# A minibinder against a bis(5'-nucleosyl)-tetraphosphatase

The binder covered a surface made of a short helix, the C-terminal tail and neighboring strands and loops of its target, an asymmetrical bis(5'-nucleosyl)-tetraphosphatase from the Parcubacteria group. Every structure and outcome described here was computed, and none was measured.

Target sequence: MRYNKIPENFNPRFEIASCFIECDGKIILLQRHREKSQGGRWGLPAGKVQKGESIEKAVLREVREETGLDIPEEKISYFGKTFHHHGDYDFVFHMFSTTFGSLPKIRINTYEHKEFAWKSPTEILAMEKAEIVEDLDDVCKLFYNIHA

Starting binder, 93 residues: SEEIQRLVSAIFYIVLAQGNRYPPVQTLVGRLVVTAGRYKRDPGAREESRQRMLVIVAQLMVAVTEYMKIDDNPDLQRVLDLLKELERELRAQ

Structure prediction before any mutation:
């Protein structure tokens, strides 16, 4: 994983738009269905950017589809992107954030995700690697500037 | 500031190393990290975030000192000392 600098020989197959949805010191995580890729693991609201779609539109669409939240575009902020060089594929991971003053009502798409939870960075970094989607811990460290 | 971020990160890692030993402290440190993140990235929320961090630091000092009464873990004193430094930095802004 590399922040802001494109790696040499980087050939991205897709781009992901994701969102840190914050409330009261926690962020929302979604648990993937066991039948899905990385099934049973917890991750951010996220999905692939479609052809001809801006990353802003992609993150708003994925957040709505996965959590039921309709967030105005002026309420999301872009943090940055990481470059992921894995096995037979490369991808770009875009990070947005938004903050709620009080806990919003969540309506998950039960065909995509099993459940949701609000977790703090402390709770997320205490989770076993097998419980979280790949690189969730590293992107949390980056986003919250928590480095040893 | 850079010093605020350094202090928050130091507190975070000491508390993370404790596992689930001090649940109220874990919760408050999580809130501290998220609020410090907003302080750094959102100039429009900087003063609000600074004030929130001061409240969280006060709550952490109470929680840590209560545990120090019943637990001889030297890492609790380390956290308390860092919280005092963080409070001074936040008030100096």
């Amino acid at each position: 994983m590399r922040y802001n600098k494109i790696p040499e020989n980087f050939n991205p197959r897709f781009e992901i738009a994701s969102c840190f949805i914050e409330c009261d010191g926690k962020i929302i995580l979604l648990q993937r269905h066991r039948e899905k890729s990385q099934g049973g693991r917890w991750g951010l609201p996220a999905g692939k950017v479609q052809k001809g779609e801006s990353i802003e539109k992609a993150v708003l669409r994925e957040v709505r589809e996965e959590t039921g939240l309709d967030i105005p575009e002026e309420k999301i902020s872009y943090f940055g992107k990481t470059f992921h060089h894995h096995g037979d594929y490369d991808f770009v991971f875009h990070m947005f954030s938004t903050t709620f003053g009080s806990l919003p009502k969540i309506r998950i798409n039960t065909y995509e995700h099993k459940e949701f939870a609000w977790k703090s960075p402390t709770e997320i970094l205490a989770m076993e690697k097998a419980e979280i989607v790949e690189d969730l811990d590293d992107v949390c460290k980056l986003f919250y500037n928590i480095h040893a | 500031s850079e010093e605020i971020q350094r202090l928050v990160s130091a507190i975070f890692y000491i508390v993370l190393a404790q596992g689930n030993r001090y649940p109220p402290v874990q919760t408050l440190v999580g809130r501290l990290v998220v609020t410090a993140g907003r302080y750094k990235r959102d100039p429009g929320a900087r003063e609000e975030s600074r004030q929130r961090m001061l409240v969280i630091v006060a709550q952490l000092m109470v929680a840590v000192t209560e545990y120090m009464k019943i637990d001889d873990n030297p890492d609790l004193q380390r956290v308390l000392d860092l919280l005092k430094e963080l409070e001074r930095e936040l008030r100096a802004q």

The binder's first helix lay against target Leu125 and the tail from Ile146 to Ala148. Its second helix ran past target Thr122, Pro121 and Tyr144 toward Glu22. Each round was compared with the parent sequence, the best design up to that point.

## The Glu22 strand and the hydrophobic patch

Round 1 made the substitution Arg41Ala, and predicted binding was far weaker. This arginine on the second helix had formed a salt bridge with target Glu22 and rested against Phe143. Alanine offers neither charge nor reach, which may be why no reliable binding pose emerged.

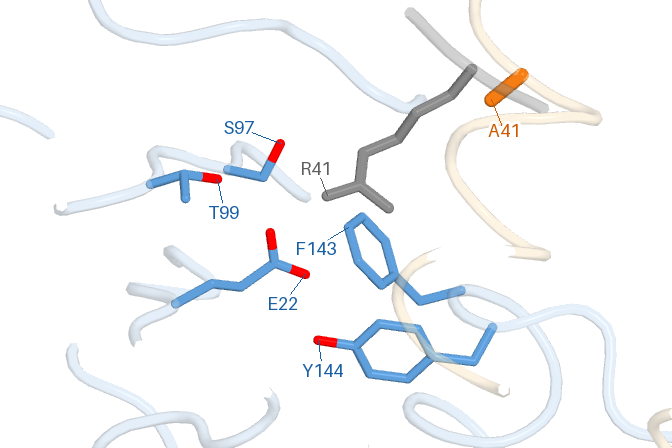
Arg41Ala near target Glu22 and Phe143, with the old side chain gray, the new one orange and target residues blue. Dashes in these pictures mark polar contacts in a single prediction; a bond that most other predictions lack is treated as absent in the text.

Round 2 tested Tyr13Glu on the first helix and ranked about level with the parent sequence, which was retained. The tyrosine had lain along target Ile146, His147 and Ala148, whereas glutamate reached only Ala148. The ring's packing therefore seemed dispensable.

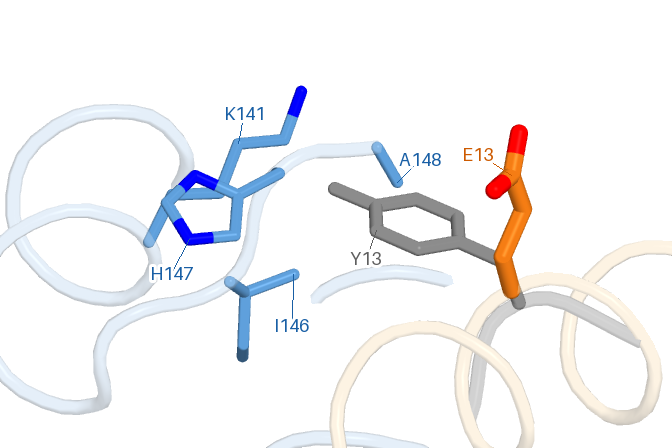
Tyr13Glu beside target Ile146, His147 and Ala148.

Round 3 combined Phe12Arg with Tyr13Glu, and the predicted effect was strongly negative. The complex could not be modelled with confidence. Since Tyr13Glu alone had been neutral, the likely cause was the charge placed where Phe12 had nestled among target Pro121, Thr122, Leu125 and Ile146.

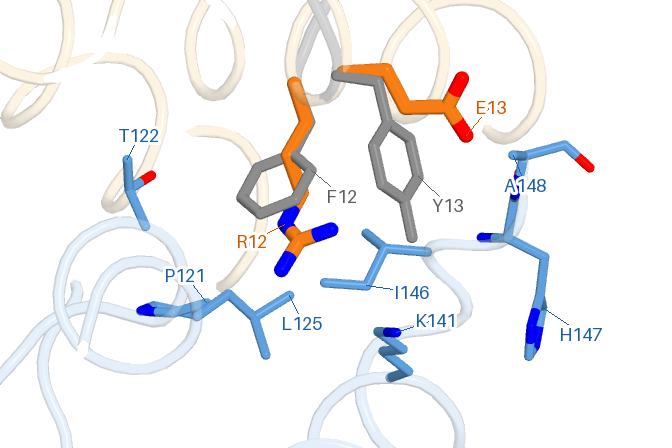
Phe12Arg and Tyr13Glu, laid onto the earlier design's pose, near target Pro121, Leu125 and Ile146.

With Arg38Gln and Arg41His in round 4, the design ranked far lower and again lacked a dependable pose. Arg38 had only grazed target Glu22 and Thr99. Histidine is shorter than arginine and mostly uncharged, so losing the Arg41 salt bridge would fit round 1, although Arg38Gln may have contributed.

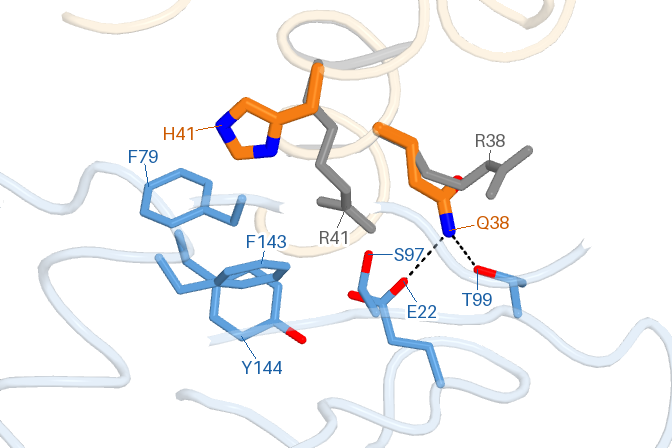
Arg38Gln and Arg41His near target Glu22, Thr99 and Phe143.

In round 5, Phe12His and Val34Ile made the modelled interface deteriorate, leaving the pose uncertain. Binder Val34 had fitted against target Glu22, Gly25, Pro121 and Tyr144. Extra bulk there, or a more polar ring in the hydrophobic patch facing position 12, could have been responsible.

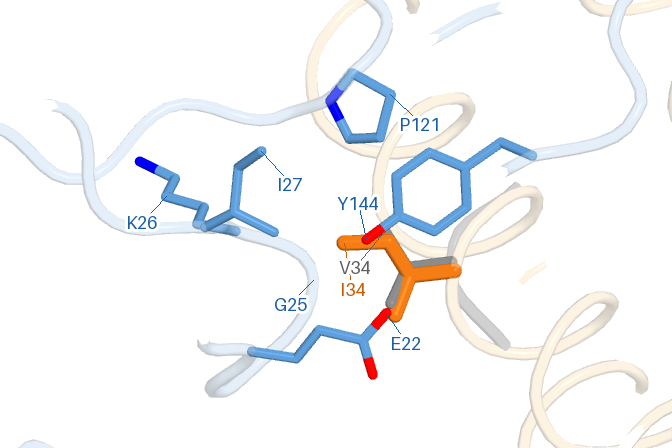
Val34Ile among target Glu22, Gly25, Pro121 and Tyr144.

## The loop around Asp24 and Lys26

Round 6 introduced Thr27Asp on the second helix, and the modelled interface improved greatly. The threonine had made no consistent contact, while aspartate just reached target Lys26. Binder Arg31 also traded its packing against Asp24 for a hydrogen bond to that residue's backbone. Attraction between the acid and the lysine is plausible, though such light contact hardly explains the size of the gain. This variant became the parent sequence.

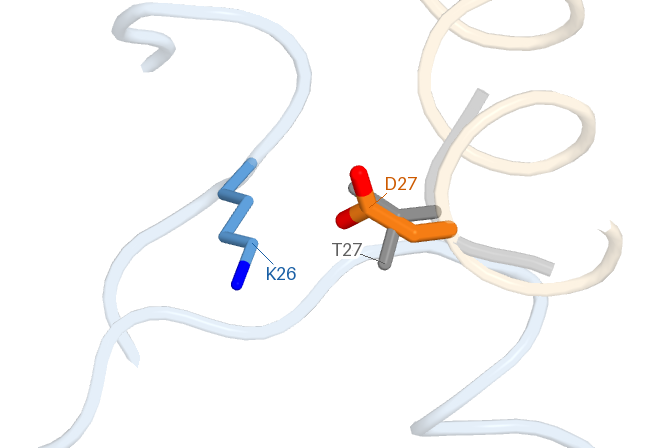
Thr27Asp near target Lys26.

Arg31Phe and Gly37Tyr followed in round 7, with much weaker predicted binding. Phenylalanine barely reached target Asp24, giving up the arginine's salt bridge and hydrogen bond there and its packing on Gly25. The tyrosine added contact with Phe143 and Tyr144, where glycine had only brushed Tyr144. Either the lost charge pair or crowding by the new ring might account for the drop.

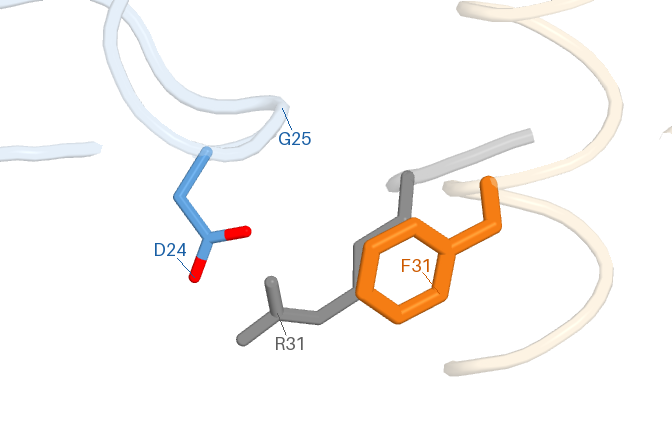
Arg31Phe beside target Asp24 and Gly25.

## The helix at Pro121 and Thr122

Round 8 tried Phe12Asn alone, and the design ranked far lower. Asparagine hydrogen-bonded to target Thr122 but abandoned the ring's packing against Pro121, Leu125 and Ile146. A polar bond evidently could not replace hydrophobic cover, even with binder Asp27 now forming a salt bridge to Lys26.

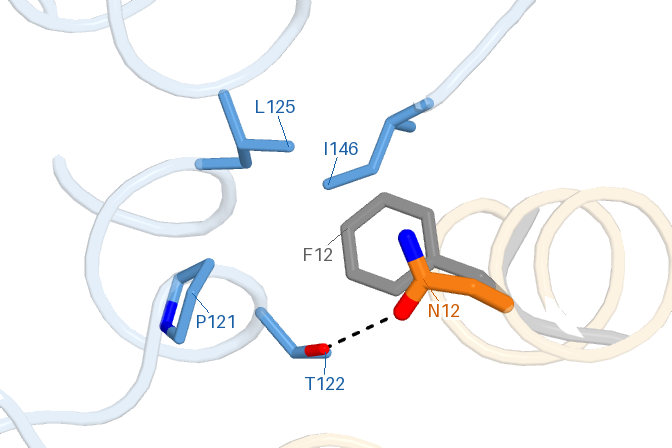
Phe12Asn facing target Pro121, Thr122, Leu125 and Ile146.

For Phe12Leu with Asp27Phe in round 9, the predicted effect was sharply negative. Leucine kept contact only with target Ile146, and the new phenylalanine found no steady partner. Removing the acid that had helped in round 6 was a likely cause, but leucine's share could not be separated.

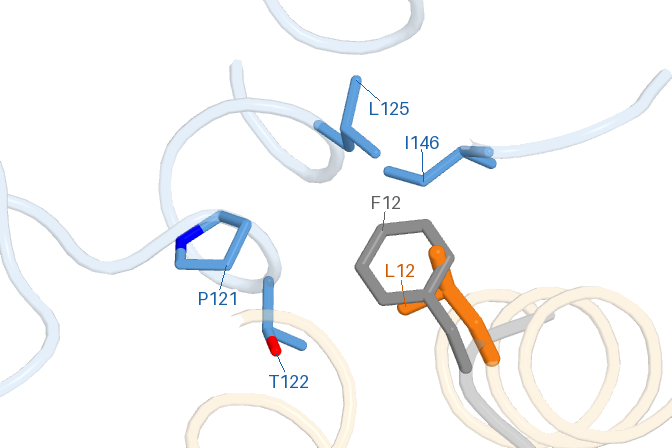
Phe12Leu facing target Pro121, Thr122, Leu125 and Ile146.

Round 10 paired Val29Leu with Lys40Tyr, and the modelled interface deteriorated markedly. Both second-helix positions went from glancing contact to real packing, leucine against target Thr122 and tyrosine against Asn145. However, binder Gly30 lost its backbone hydrogen bond to Thr122, and Arg31 lost its bond to the Asp24 backbone. The larger side chains may have nudged the helix out of place.

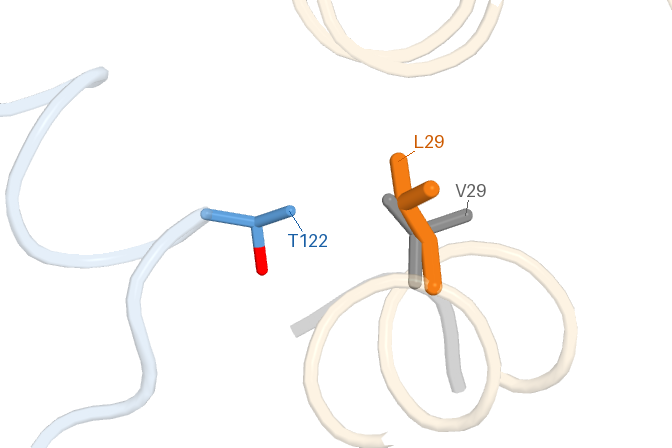
Val29Leu beside target Thr122.

Gly30Glu, in round 11, left predicted binding essentially unchanged and was not adopted. Glycine had bonded to target Thr122 through its backbone. Glutamate hydrogen-bonded to Ser120 and Thr122 and lay against Pro121. Meanwhile binder Phe12 lost contact with Pro121 and Leu16 with Leu125, perhaps cancelling the benefit.

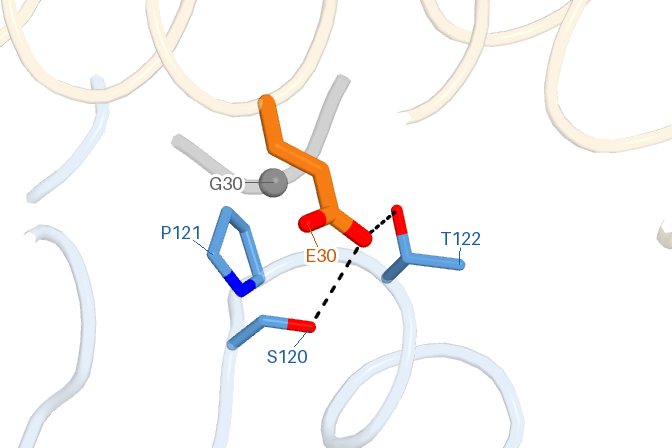
Gly30Glu near target Ser120, Pro121 and Thr122.

## The tail and Tyr144

Round 12 brought in Ser9Pro and Arg38His, and the variant ranked lower. Proline touched target Ile146 but lacked the serine's hydrogen bond to the His147 backbone, and it can also distort a helix. Histidine swapped the arginine's packing on Thr99 for a hydrogen bond to Glu22. Proline seemed the likelier problem, though it was not tested alone.

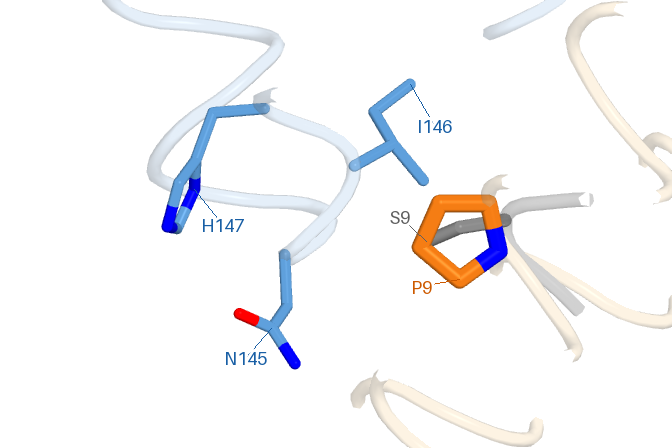
Ser9Pro beside target Asn145, Ile146 and His147.

When round 13 combined Val33Ala and Val34Ile, predicted binding became far weaker. Binder Val33 had sat against target Pro121, Tyr144 and Ile146, but alanine only skimmed the latter two. Isoleucine kept most of Val34's neighbors, exchanging Glu22 for Lys26. A gap at position 33, crowding at 34, or both could explain the result.

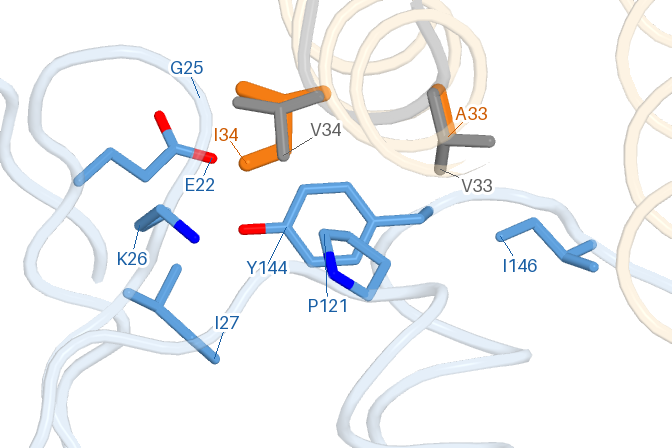
Val33Ala and Val34Ile near target Gly25, Pro121, Tyr144 and Ile146.

The modelled interface also deteriorated severely with Tyr13Thr and Val33Leu in round 14. Threonine retained only a light touch on target Ala148. Leucine met the same residues as valine, yet the hydrogen bonds from binder Gln5 to Asn145 and from Ser9 to His147 disappeared. Position 13 had tolerated losing its ring before, so leucine may have been too large, although threonine's poor helix propensity could also have mattered.

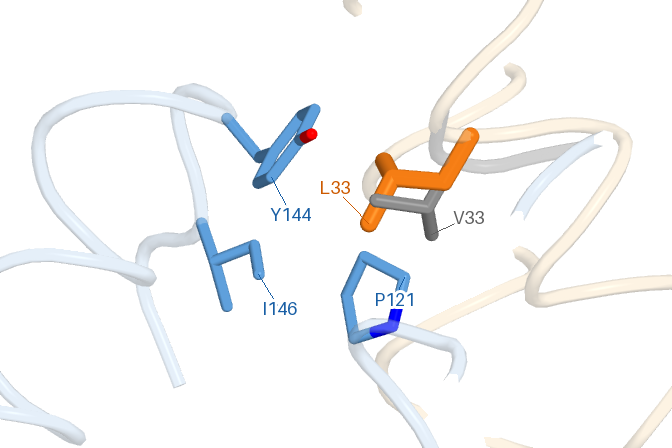
Val33Leu against target Pro121, Tyr144 and Ile146.

## Between the Thr122 helix and the tail

Round 15 made Phe12Val and Tyr13Phe, and the predicted effect was positive. Valine touched only target Ile146, while Phe13 kept the tyrosine's packing along the tail. Binder Leu16 moved onto Thr122, the Gln26 backbone hydrogen-bonded to that residue, and Asp27 formed a salt bridge with Lys26. A compact nonpolar residue at position 12 may have let the helices settle differently, though the two substitutions were not separated. Both entered the parent sequence.

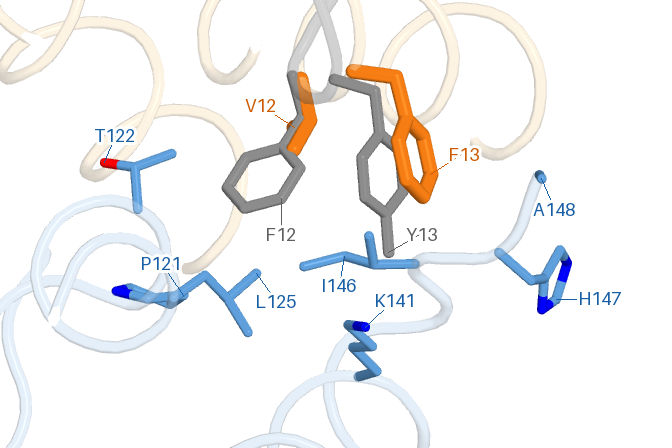
Phe12Val and Tyr13Phe near target Thr122, Leu125, Ile146 and His147.

Round 16 applied Phe13Tyr and Gly30Asp, and the design ranked higher, becoming the new parent sequence. The restored tyrosine kept Ile146 and hydrogen-bonded to the backbone of target His147, in place of packing on His147 and Ala148. Where glycine had offered only its backbone, aspartate bonded to Ser120 and to both the side chain and backbone of Thr122, while resting against Pro121. The salt bridge from binder Asp27 to Lys26 was lost.

Aspartate often caps the start of a helix in this way, and its shorter reach may have suited the site better than glutamate's. The tyrosine could nevertheless share the credit.

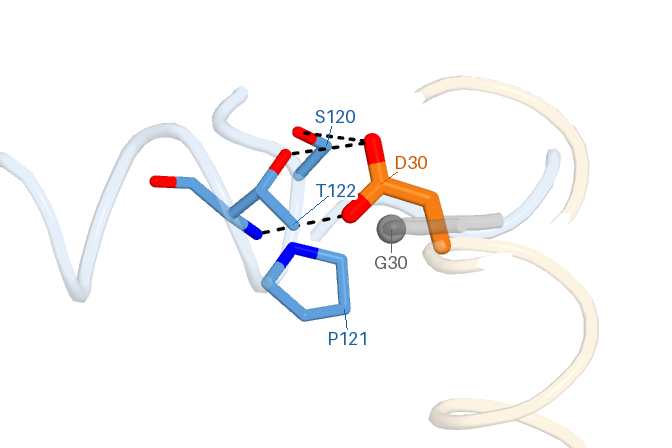
Gly30Asp at target Ser120, Pro121 and Thr122.

## What this surface asks of a binder

The round 16 design was the best overall. It carried Phe12Val, Thr27Asp and Gly30Asp, had a confidently modelled interface and ranked far above the starting binder.

Final sequence: SEEIQRLVSAIVYIVLAQGNRYPPVQDLVDRLVVTAGRYKRDPGAREESRQRMLVIVAQLMVAVTEYMKIDDNPDLQRVLDLLKELERELRAQ

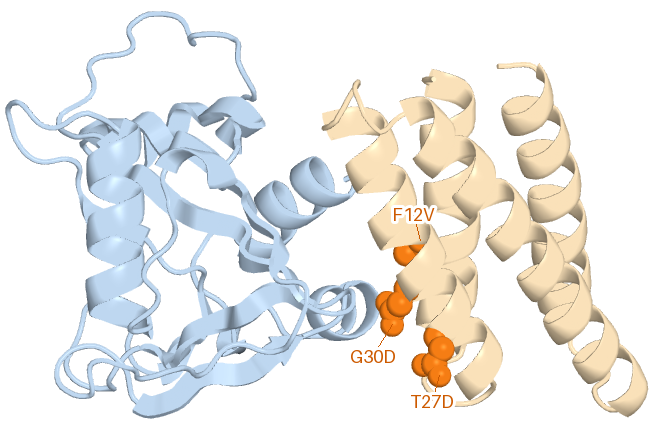
The final complex, with the target pale blue, the binder pale orange and side chains that differ from the start as orange spheres.

The predictions favored a snug nonpolar center, with binder Val12, Leu16, Val33 and Val34 covering target Pro121, Leu125, Tyr144 and Ile146. Around it, they favored Arg41 paired with target Glu22, an aspartate at position 27 near Lys26, and probably another at position 30 against Ser120 and Thr122. Binder Gln5, Ser9 and Tyr13 supplied hydrogen bonds to the tail, although position 13 tolerated change.

They disfavored polar or charged residues at position 12 and the loss of Arg41. Designs that resized Val33 or Val34, put proline at position 9 or added bulk at positions 29, 31, 37 and 40 also ranked lower, though those substitutions were only tested in pairs.